# Swapping side chains on a minibinder for YgfZ

The starting design is a 93-residue helical minibinder that sets its second and fourth helices against the target's beta strands and nearby loops. That target is a tRNA-modifying protein YgfZ-like beta-barrel domain-containing protein from Enterobacterales, possibly just one domain of it.

Target: MVARAKFRGANKRALWTLSGTASRVPEAGEDTELKMGDNWRRTGTVLAAVQLDDGSLMVQVVMNNDMEPDSVFRVRDDAGSLSIKPLPYSLEED

Starting design: MSAVEKLLEFIDKAIKKYSGSLKKLLKMMKKQIKILIKETDESQREIRDQYISLVIKQFKDIISSGEYTESNFIEVFDILQSFRRKLLEESNQ

Predicted starting complex, target first:
Amino acid sequence: MVARAKFRGANKRALWTLSGTASRVPEAGEDTELKMGDNWRRTGTVLAAVQLDDGSLMVQVVMNNDMEPDSVFRVRDDAGSLSIKPLPYSLEED
Amino acid sequence: MSAVEKLLEFIDKAIKKYSGSLKKLLKMMKKQIKILIKETDESQREIRDQYISLVIKQFKDIISSGEYTESNFIEVFDILQSFRRKLLEESNQ
């Protein structure tokens, strides 16, 4: 399903959940960056974030809906890294 | 009362009861629901409400078990996000 919209959705924005690490909890409106080889490209805007009890982050980001599942992100200029949080496909638990 | 209004009411009550990361997760969930309302139209209302009713059931299960953990609320958050993605894919918007 997601793959068939890949080219059509290049300019559409979507809500993503990222998880991982950062030196701080980003504030709403801060930039996130996508890793492009050895460089980073500004790609998304933080909507909200929370630091969990284990020290890891969950970050809601608005960015283009065509992100690759294995993409690596960071809070702008941060030493940590974030990845796309896998989502359950259904509540069917057979 | 619509399923969306019921879920928002549950979340608002929970926000007043919890603190720390649980409170923040609940607030993030509220943002997801508000975005979902904006992203869906009337033709999707029925299926959206079906998905939201499943989220309400999950909330009630957590409350009845007394297991107010980050892991349980993160699961609800992820399920809600998954339903949002599914709705947007099916709407062909």

On helix 2, the binder's Lys24, Leu25, Met28 and Lys31 cover the target's strand from Leu47 to Val50, with Met28 also reaching the target's Met58 and Gln60. Helix 4 stretches from binder Glu70, beside the target's Asp53, to binder Arg84, at the target's Leu15.

All the structures and effects described here are computed predictions, not measurements. Each design is compared with the template, meaning the best design so far, and swaps carry forward only where I say so.

## Aspartate in place of Arg84

The binder's Arg84, on helix 4, rests against the target's Leu15 and hydrogen bonds to its backbone. This swap is predicted to weaken binding severely, and no reliable pose emerges. Aspartate is much shorter and cannot donate a hydrogen bond, so it probably cannot replace arginine's link to the backbone.

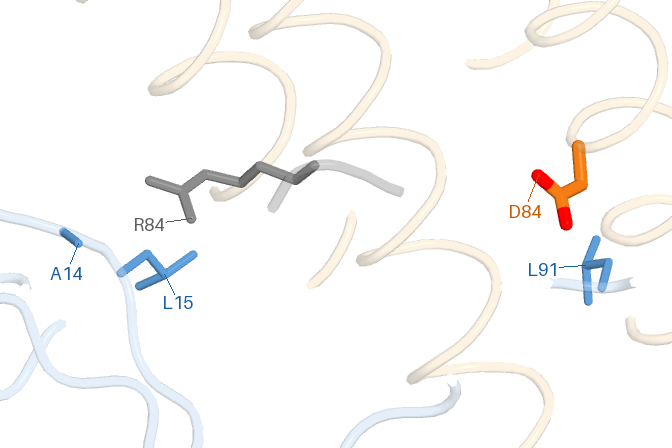
Aspartate in place of Arg84, overlaid on the template's pose near Ala14, Leu15 and Leu91, with the old side chain gray, the new one orange and target residues blue. The close-ups each come from a single predicted structure, whose polar contacts are dashed; the discussion ignores those that don't recur across predictions.

## Glutamate in place of Gln81, glutamine in place of Arg85

Binder Gln81 contacts the target's Leu15 and Leu87 and hydrogen bonds to the Leu15 backbone, while binder Arg85 only grazes that patch. Together the swaps are predicted to diminish binding sharply, leaving the placement uncertain. Losing glutamine's hydrogen bond donor or putting a negative charge among leucines could be costly, but the two swaps cannot be separated.

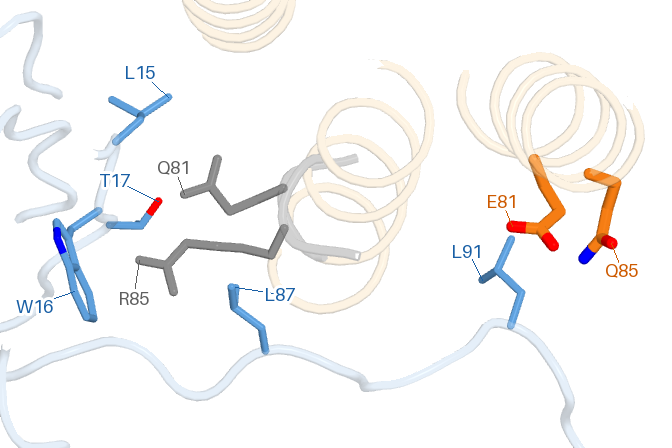
Glutamate at 81 and glutamine at 85, overlaid on the template's pose near the target's Leu15, Trp16 and Leu87.

## Methionine in place of Lys24, histidine in place of Arg85

The binder's Lys24 lies against the target's Val50, and its Arg85 skims Leu15, Trp16 and Leu87. The pair is predicted to boost binding and becomes the template.

Met24 keeps the Val50 contact and His85 settles onto Leu87, although the binder shifts and its Gln81 loses the backbone hydrogen bond. Both swaps remove a full charge beside a hydrophobic residue, which may explain the gain.

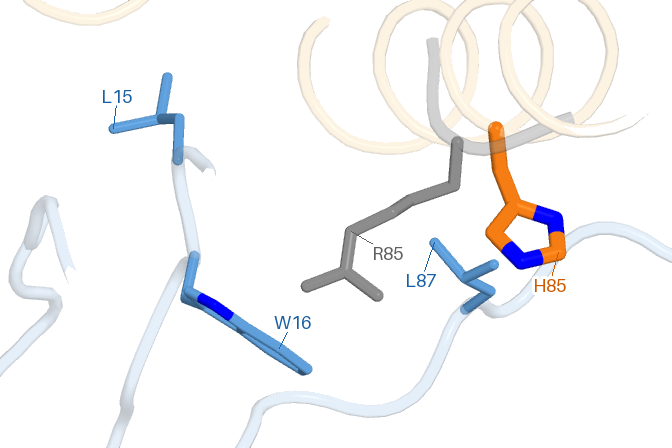
Histidine in place of Arg85, with the target's Leu15, Trp16 and Leu87.

## Leucine in place of Phe77, tryptophan in place of Arg84

Binder Phe77 covers the target's Thr17, Met58 and Gln60, and Arg84 still bonds to the Leu15 backbone. This design is predicted to weaken binding greatly. The binder takes a different pose, in which neither new residue holds a contact. Leucine may be too small for the ring's space, and tryptophan may not reproduce arginine's hydrogen bond.

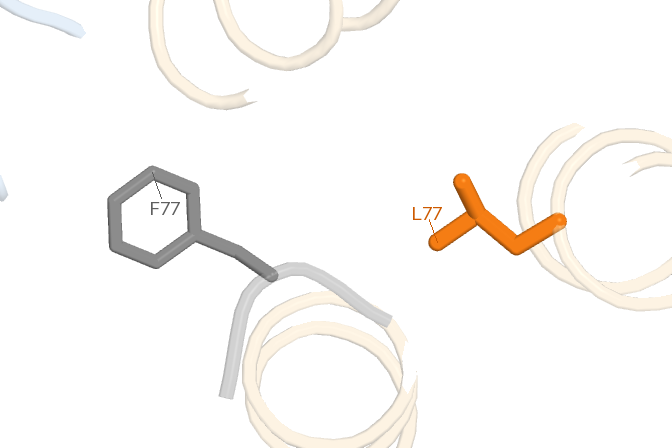
Leucine in place of Phe77, with the old binder overlaid on the new pose and no target residue close enough to draw.

## Proline in place of Glu70

The binder's Glu70 touches the target's Leu52 and Asp53 and hydrogen bonds to the Asp53 backbone, despite their like charges. Proline here is predicted to diminish binding heavily.

Pro70 keeps only Leu52, and as the pose shifts, binder Leu25 loses Met58 and Arg84 loses its hydrogen bond. Proline cannot make glutamate's bond and may disturb helix 4, costs that seem to outweigh any relief from charge repulsion.

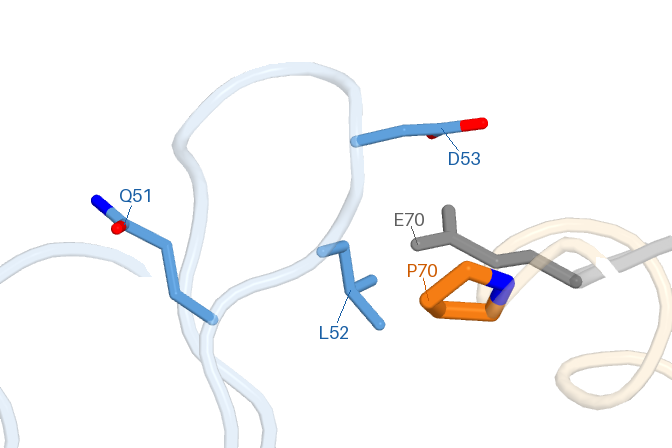
Proline in place of Glu70, with the target's Gln51, Leu52 and Asp53.

## Asparagine in place of Lys31

Binder Lys31, on helix 2, lies across the target's Leu47 and Ala48. The swap is predicted to strengthen binding, so this design is the next template. In an adjusted pose, Asn31 keeps Leu47 and gains a hydrogen bond to the target's Gln60. A short, neutral amide is a plausible partner for that glutamine, since each can both donate and accept.

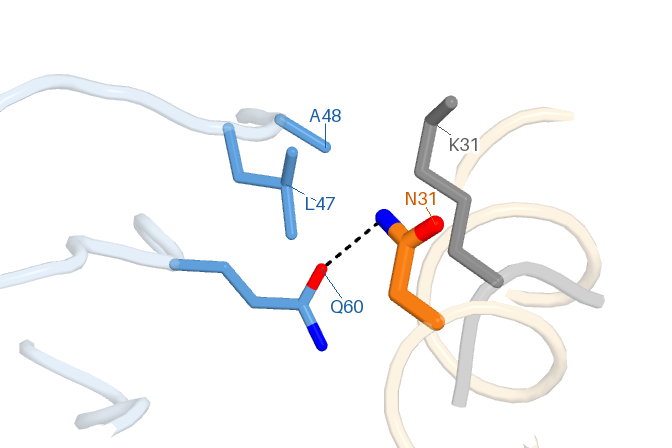
Asparagine in place of Lys31, with the target's Leu47, Ala48 and Gln60.

## Tyrosine in place of Phe77, lysine in place of Glu89

The binder's Phe77 now sits on the target's Thr17 and Met58, while its Glu89 has no lasting contact. These swaps are predicted to boost binding, and both join the template.

Tyr77 keeps the ring's packing and adds hydrogen bonds to the target's Thr17 and Gln60, whereas Lys89 stays clear. The new hydroxyl is the likelier explanation, though the charge reversal at 89 could contribute.

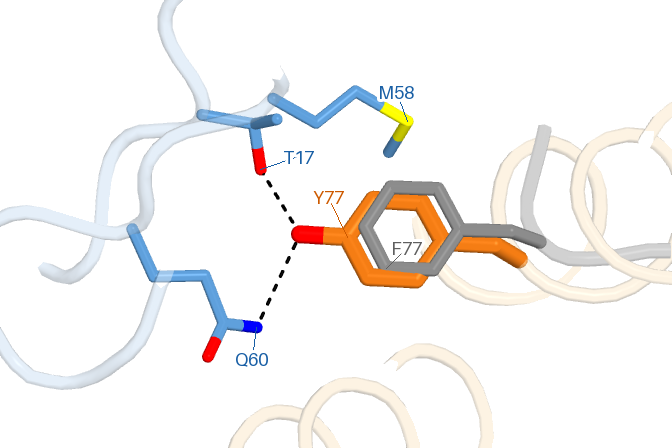
Tyrosine in place of Phe77, with the target's Thr17, Met58 and Gln60.

## Alanine in place of Ser53, glutamate in place of Gln81

Binder Ser53, on helix 3, is outside the interface, and Gln81 leans on the target's Leu87. The combination is predicted to weaken binding. Neither new residue holds a contact, and the binder slides, taking its Leu25 off the target's Val50 and Met58. A carboxylate may be unwelcome beside Leu87, but an indirect effect of alanine is also possible.

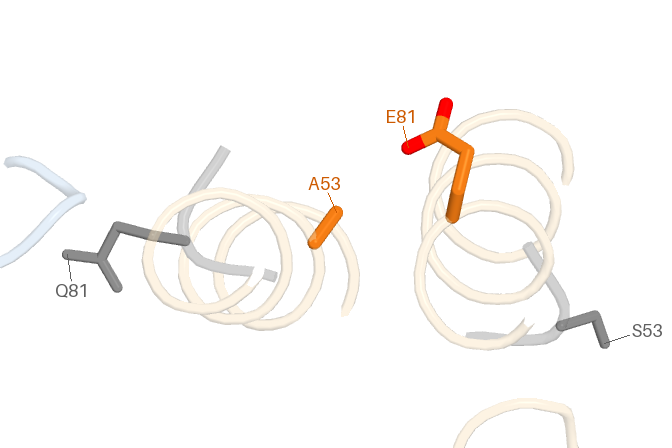
Glutamate at 81 and alanine at 53, with the old binder overlaid on the new pose and no target residue within drawing range.

## Asparagine in place of Gln32, glutamate in place of Gln81

The binder's Gln32 only brushes the target's Leu15 and Gln60, while Gln81 contacts Leu87. A steep drop in binding is predicted, with no dependable pose. Glutamate at 81 is a recurring suspect, although shortening residue 32 may matter too.

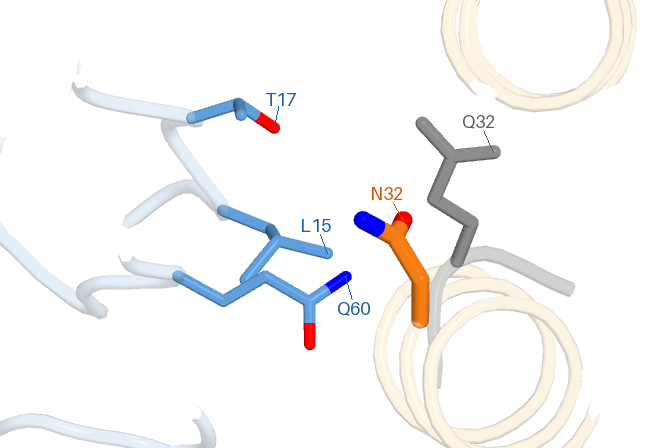
Asparagine in place of Gln32, overlaid on the template's pose near the target's Leu15, Thr17 and Gln60.

## Alanine in place of Ser82

Binder Ser82 sits just within reach of the target's Leu87 and Leu91. Alanine is predicted to leave binding essentially unchanged, and the template keeps serine. Ala82 does rest on Leu87, but a methyl group probably buries too little surface to matter.

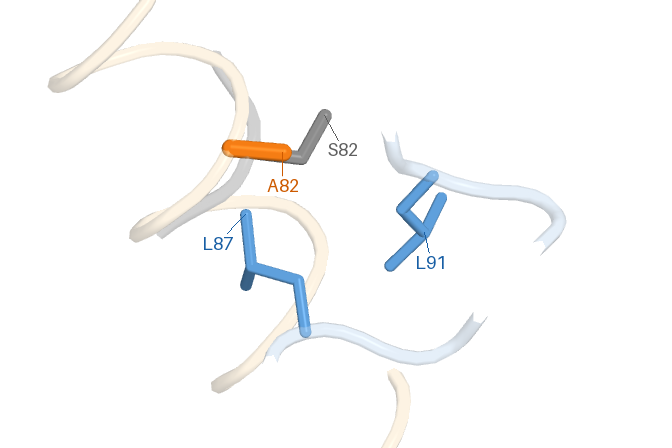
Alanine in place of Ser82, with the target's Leu87 and Leu91.

## Glutamate in place of Gln81, asparagine in place of Arg84

These helix 4 residues supply a contact with the target's Leu87 and the hydrogen bond to its Leu15 backbone. Replacing both is predicted to diminish binding drastically. Neither newcomer engages the target, and the shift also dislodges binder Leu25. Asparagine can donate a hydrogen bond but probably lacks arginine's reach, and glutamate may add its own penalty.

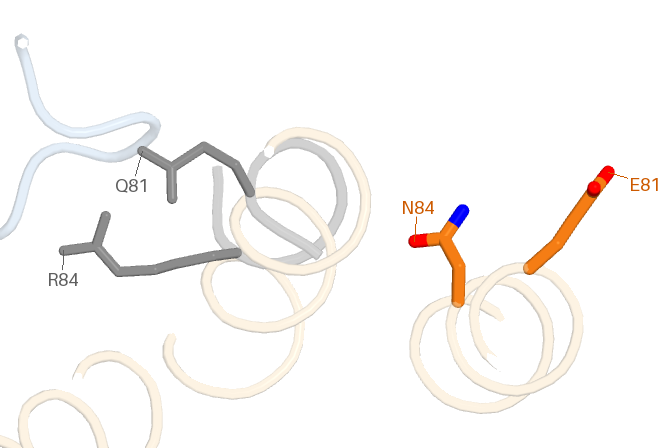
Glutamate at 81 and asparagine at 84, with the old binder overlaid on the new pose and no target residue near enough to show.

## Tyrosine in place of Leu25, leucine in place of Lys86

The binder's Leu25 nestles against the target's Val50 and Met58, while its Lys86 hardly meets the target's Glu93. This design is predicted to weaken binding severely, and its position is left unresolved. Tyrosine may crowd a spot that suits leucine, though losing a positive charge near Glu93 could also count.

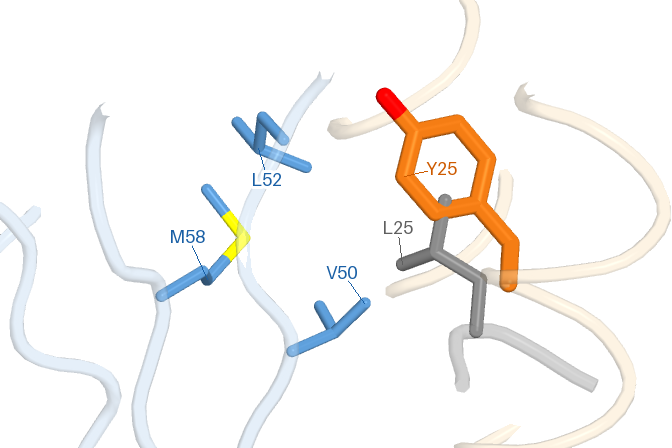
Tyrosine in place of Leu25, overlaid on the template's pose near the target's Val50, Leu52 and Met58.

## Isoleucine in place of Asp78

Binder Asp78 forms a salt bridge with the target's Lys85 and touches its Pro88. The swap is predicted to diminish binding. Ile78 packs against the target's Lys85, Leu87 and Pro88, and binder Gln81 gains a hydrogen bond to Thr17. The salt bridge is gone, however, and the added contacts apparently do not repay that loss.

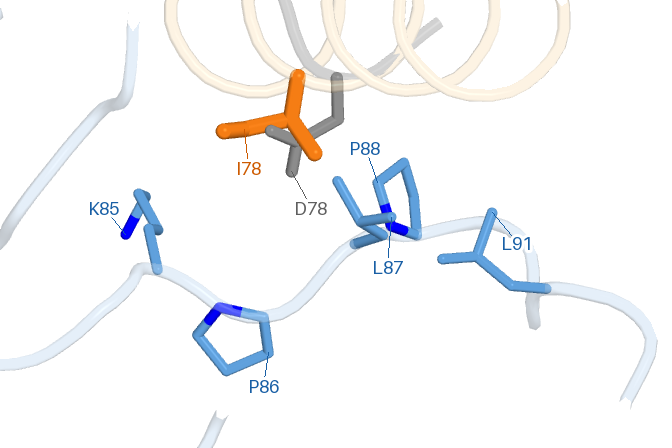
Isoleucine in place of Asp78, with the target's Lys85, Leu87 and Pro88.

## Phenylalanine in place of Met24, valine in place of Ile79

The binder's Met24 rests on the target's Val50, and its Ile79 on Leu91. Binding is predicted to weaken greatly. Phe24 still meets Val50, but Val79 loses Leu91, and the displaced binder gives up contacts at Leu25 and Glu70. Either a rigid ring at 24 or a shorter side chain at 79 could upset the fit.

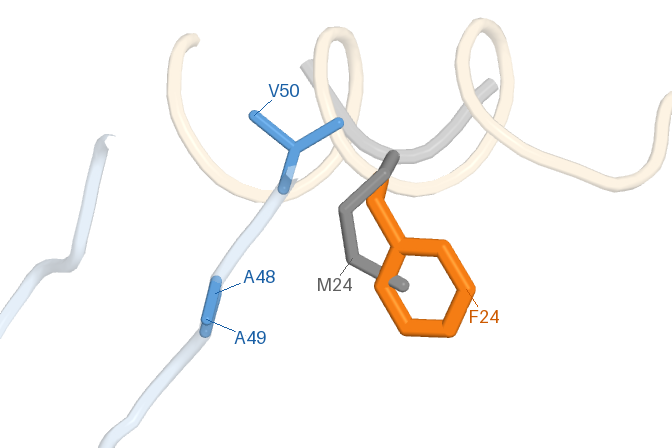
Phenylalanine in place of Met24, with the target's Ala48, Ala49 and Val50.

## Tyrosine in place of Met24

Here only binder Met24, the partner of the target's Val50, changes. Tyrosine is predicted to diminish binding sharply. It still touches Val50, but the binder adopts a different pose. The contact alone does not explain the loss, though this spot may need a slender, flexible side chain.

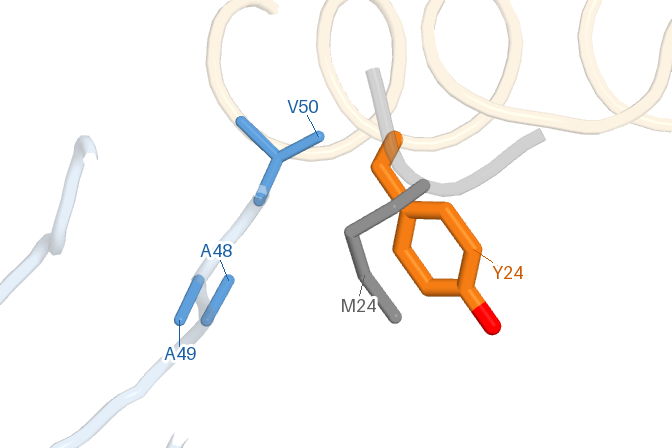
Tyrosine in place of Met24, with the target's Ala48, Ala49 and Val50.

## Isoleucine in place of Leu88

The binder's Leu88, late in helix 4, has no persistent contact with the target. The swap is predicted to make no real difference to binding and is not kept. Ile88 also stays clear, as might be expected of a conservative change outside the interface.

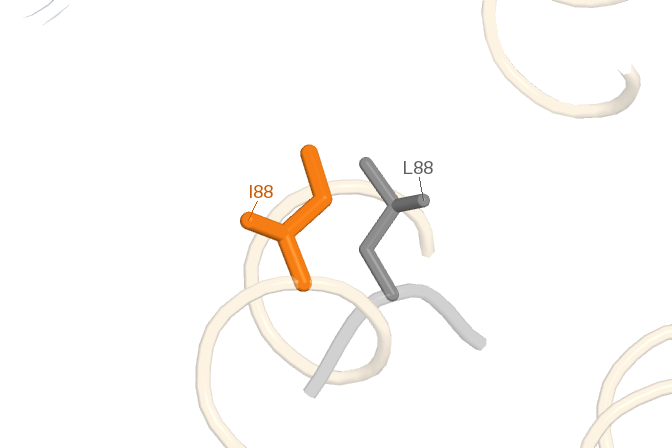
Isoleucine in place of Leu88, with no target residue close enough to draw.

## Histidine in place of Leu25, asparagine in place of Asp78

Binder Leu25 contacts the target's Val50 and Met58, and Asp78 pairs with the target's Lys85. Changing both is predicted to weaken binding drastically, and no convincing pose remains. Histidine brings a polar ring to a hydrophobic patch and asparagine removes the salt bridge's charge, so either could be responsible.

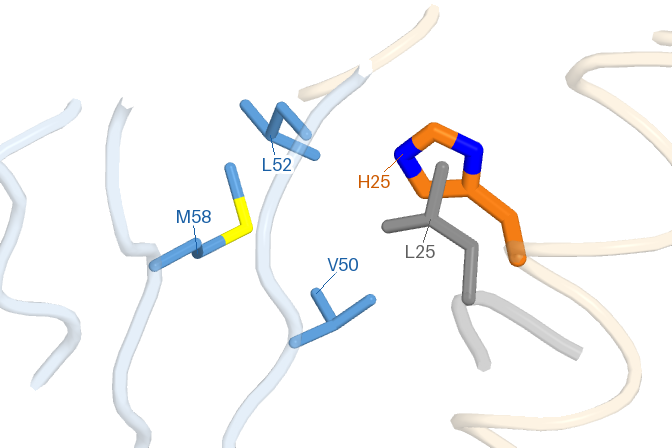
Histidine in place of Leu25, overlaid on the template's pose near the target's Val50, Leu52 and Met58.

## Isoleucine in place of Met24, phenylalanine in place of Met28

The binder's Met24 touches the target's Val50, while Met28 spans Ala48, Ala49, Val50, Met58 and Gln60, with a backbone hydrogen bond to Gln60. The pair is predicted to diminish binding heavily.

Both positions keep their contacts and Phe28 adds the target's Val59, yet the binder moves and its Leu25 and Asn31 lose their packing. Stiffer side chains may keep helix 2 from seating as before.

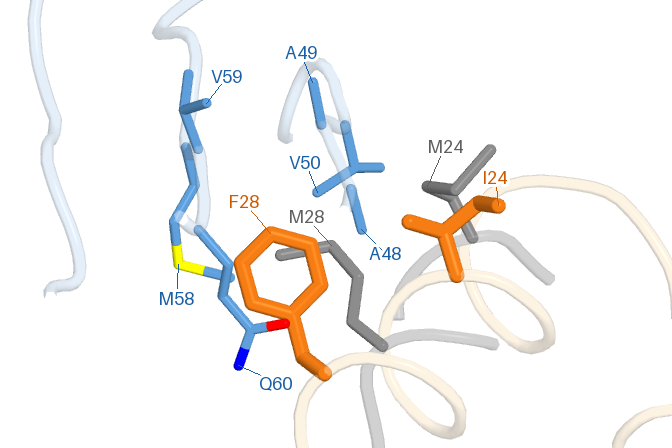
Phenylalanine at 28 and isoleucine at 24, with the target's Ala48, Val50, Met58 and Gln60.

## Isoleucine in place of Asn31, tyrosine in place of Gln32

Binder Asn31 touches the target's Leu47 and hydrogen bonds to Gln60, while Gln32 lightly meets Leu15 and Gln60. This design is predicted to weaken binding. Tyr32 lies against Leu15 and Ile31 against Gln60, but isoleucine's side chain cannot hydrogen bond. That loss is a plausible cause, although tyrosine's share is unknown.

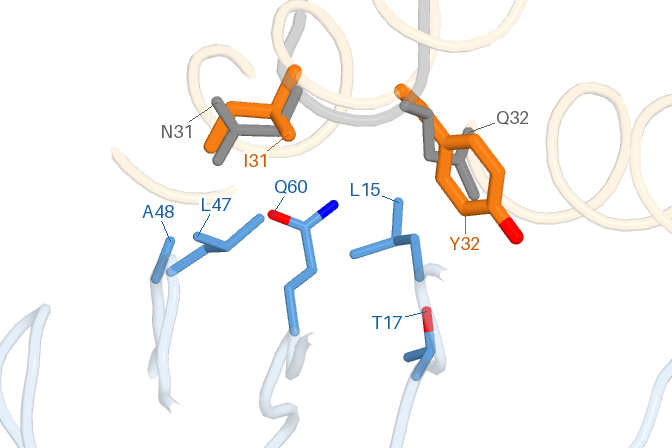
Isoleucine at 31 and tyrosine at 32, with the target's Leu15, Leu47 and Gln60.

## What the predictions favor

The best design overall carries Met24, Asn31, Tyr77, His85 and Lys89. It is predicted to bind far more strongly than the starting design, and its interface is modelled with confidence.

Final design: MSAVEKLLEFIDKAIKKYSGSLKMLLKMMKNQIKILIKETDESQREIRDQYISLVIKQFKDIISSGEYTESNFIEVYDILQSFRHKLLKESNQ

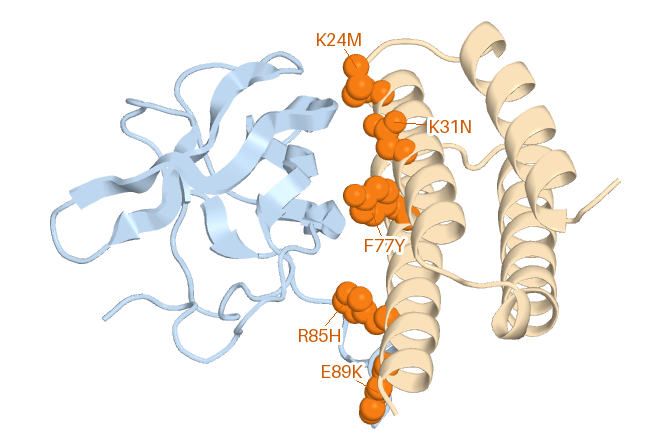
The final complex, with the target pale blue, the binder pale orange and side chains that differ from the start as orange spheres.

On the binder's helix 2, the predictions favor nonaromatic hydrophobic side chains over the target's Ala48, Val50 and Met58: methionine at 24 and 28, and leucine at 25. The target's polar Gln60 and Thr17 appear to want hydrogen bonding partners, which binder Asn31 and Tyr77 supply.

Along helix 4, the favored design keeps Glu70 at the target's Asp53 backbone, Asp78 opposite the target's Lys85, and the long Arg84 reaching the Leu15 backbone. Binder Ile74 and Ile79 cover the target's Leu52, Met58 and Leu91, while Gln81 and His85 rest on Leu87.

The predictions argue against tyrosine at 24, proline at 70, and giving up Asp78's charge or Arg84's hydrogen bond. Rings at 25 or 28 and glutamate at 81 also look risky, though they appear only alongside other swaps. Extra hydrophobic contact is not favored when it costs a polar interaction or pushes helix 2 off its patch.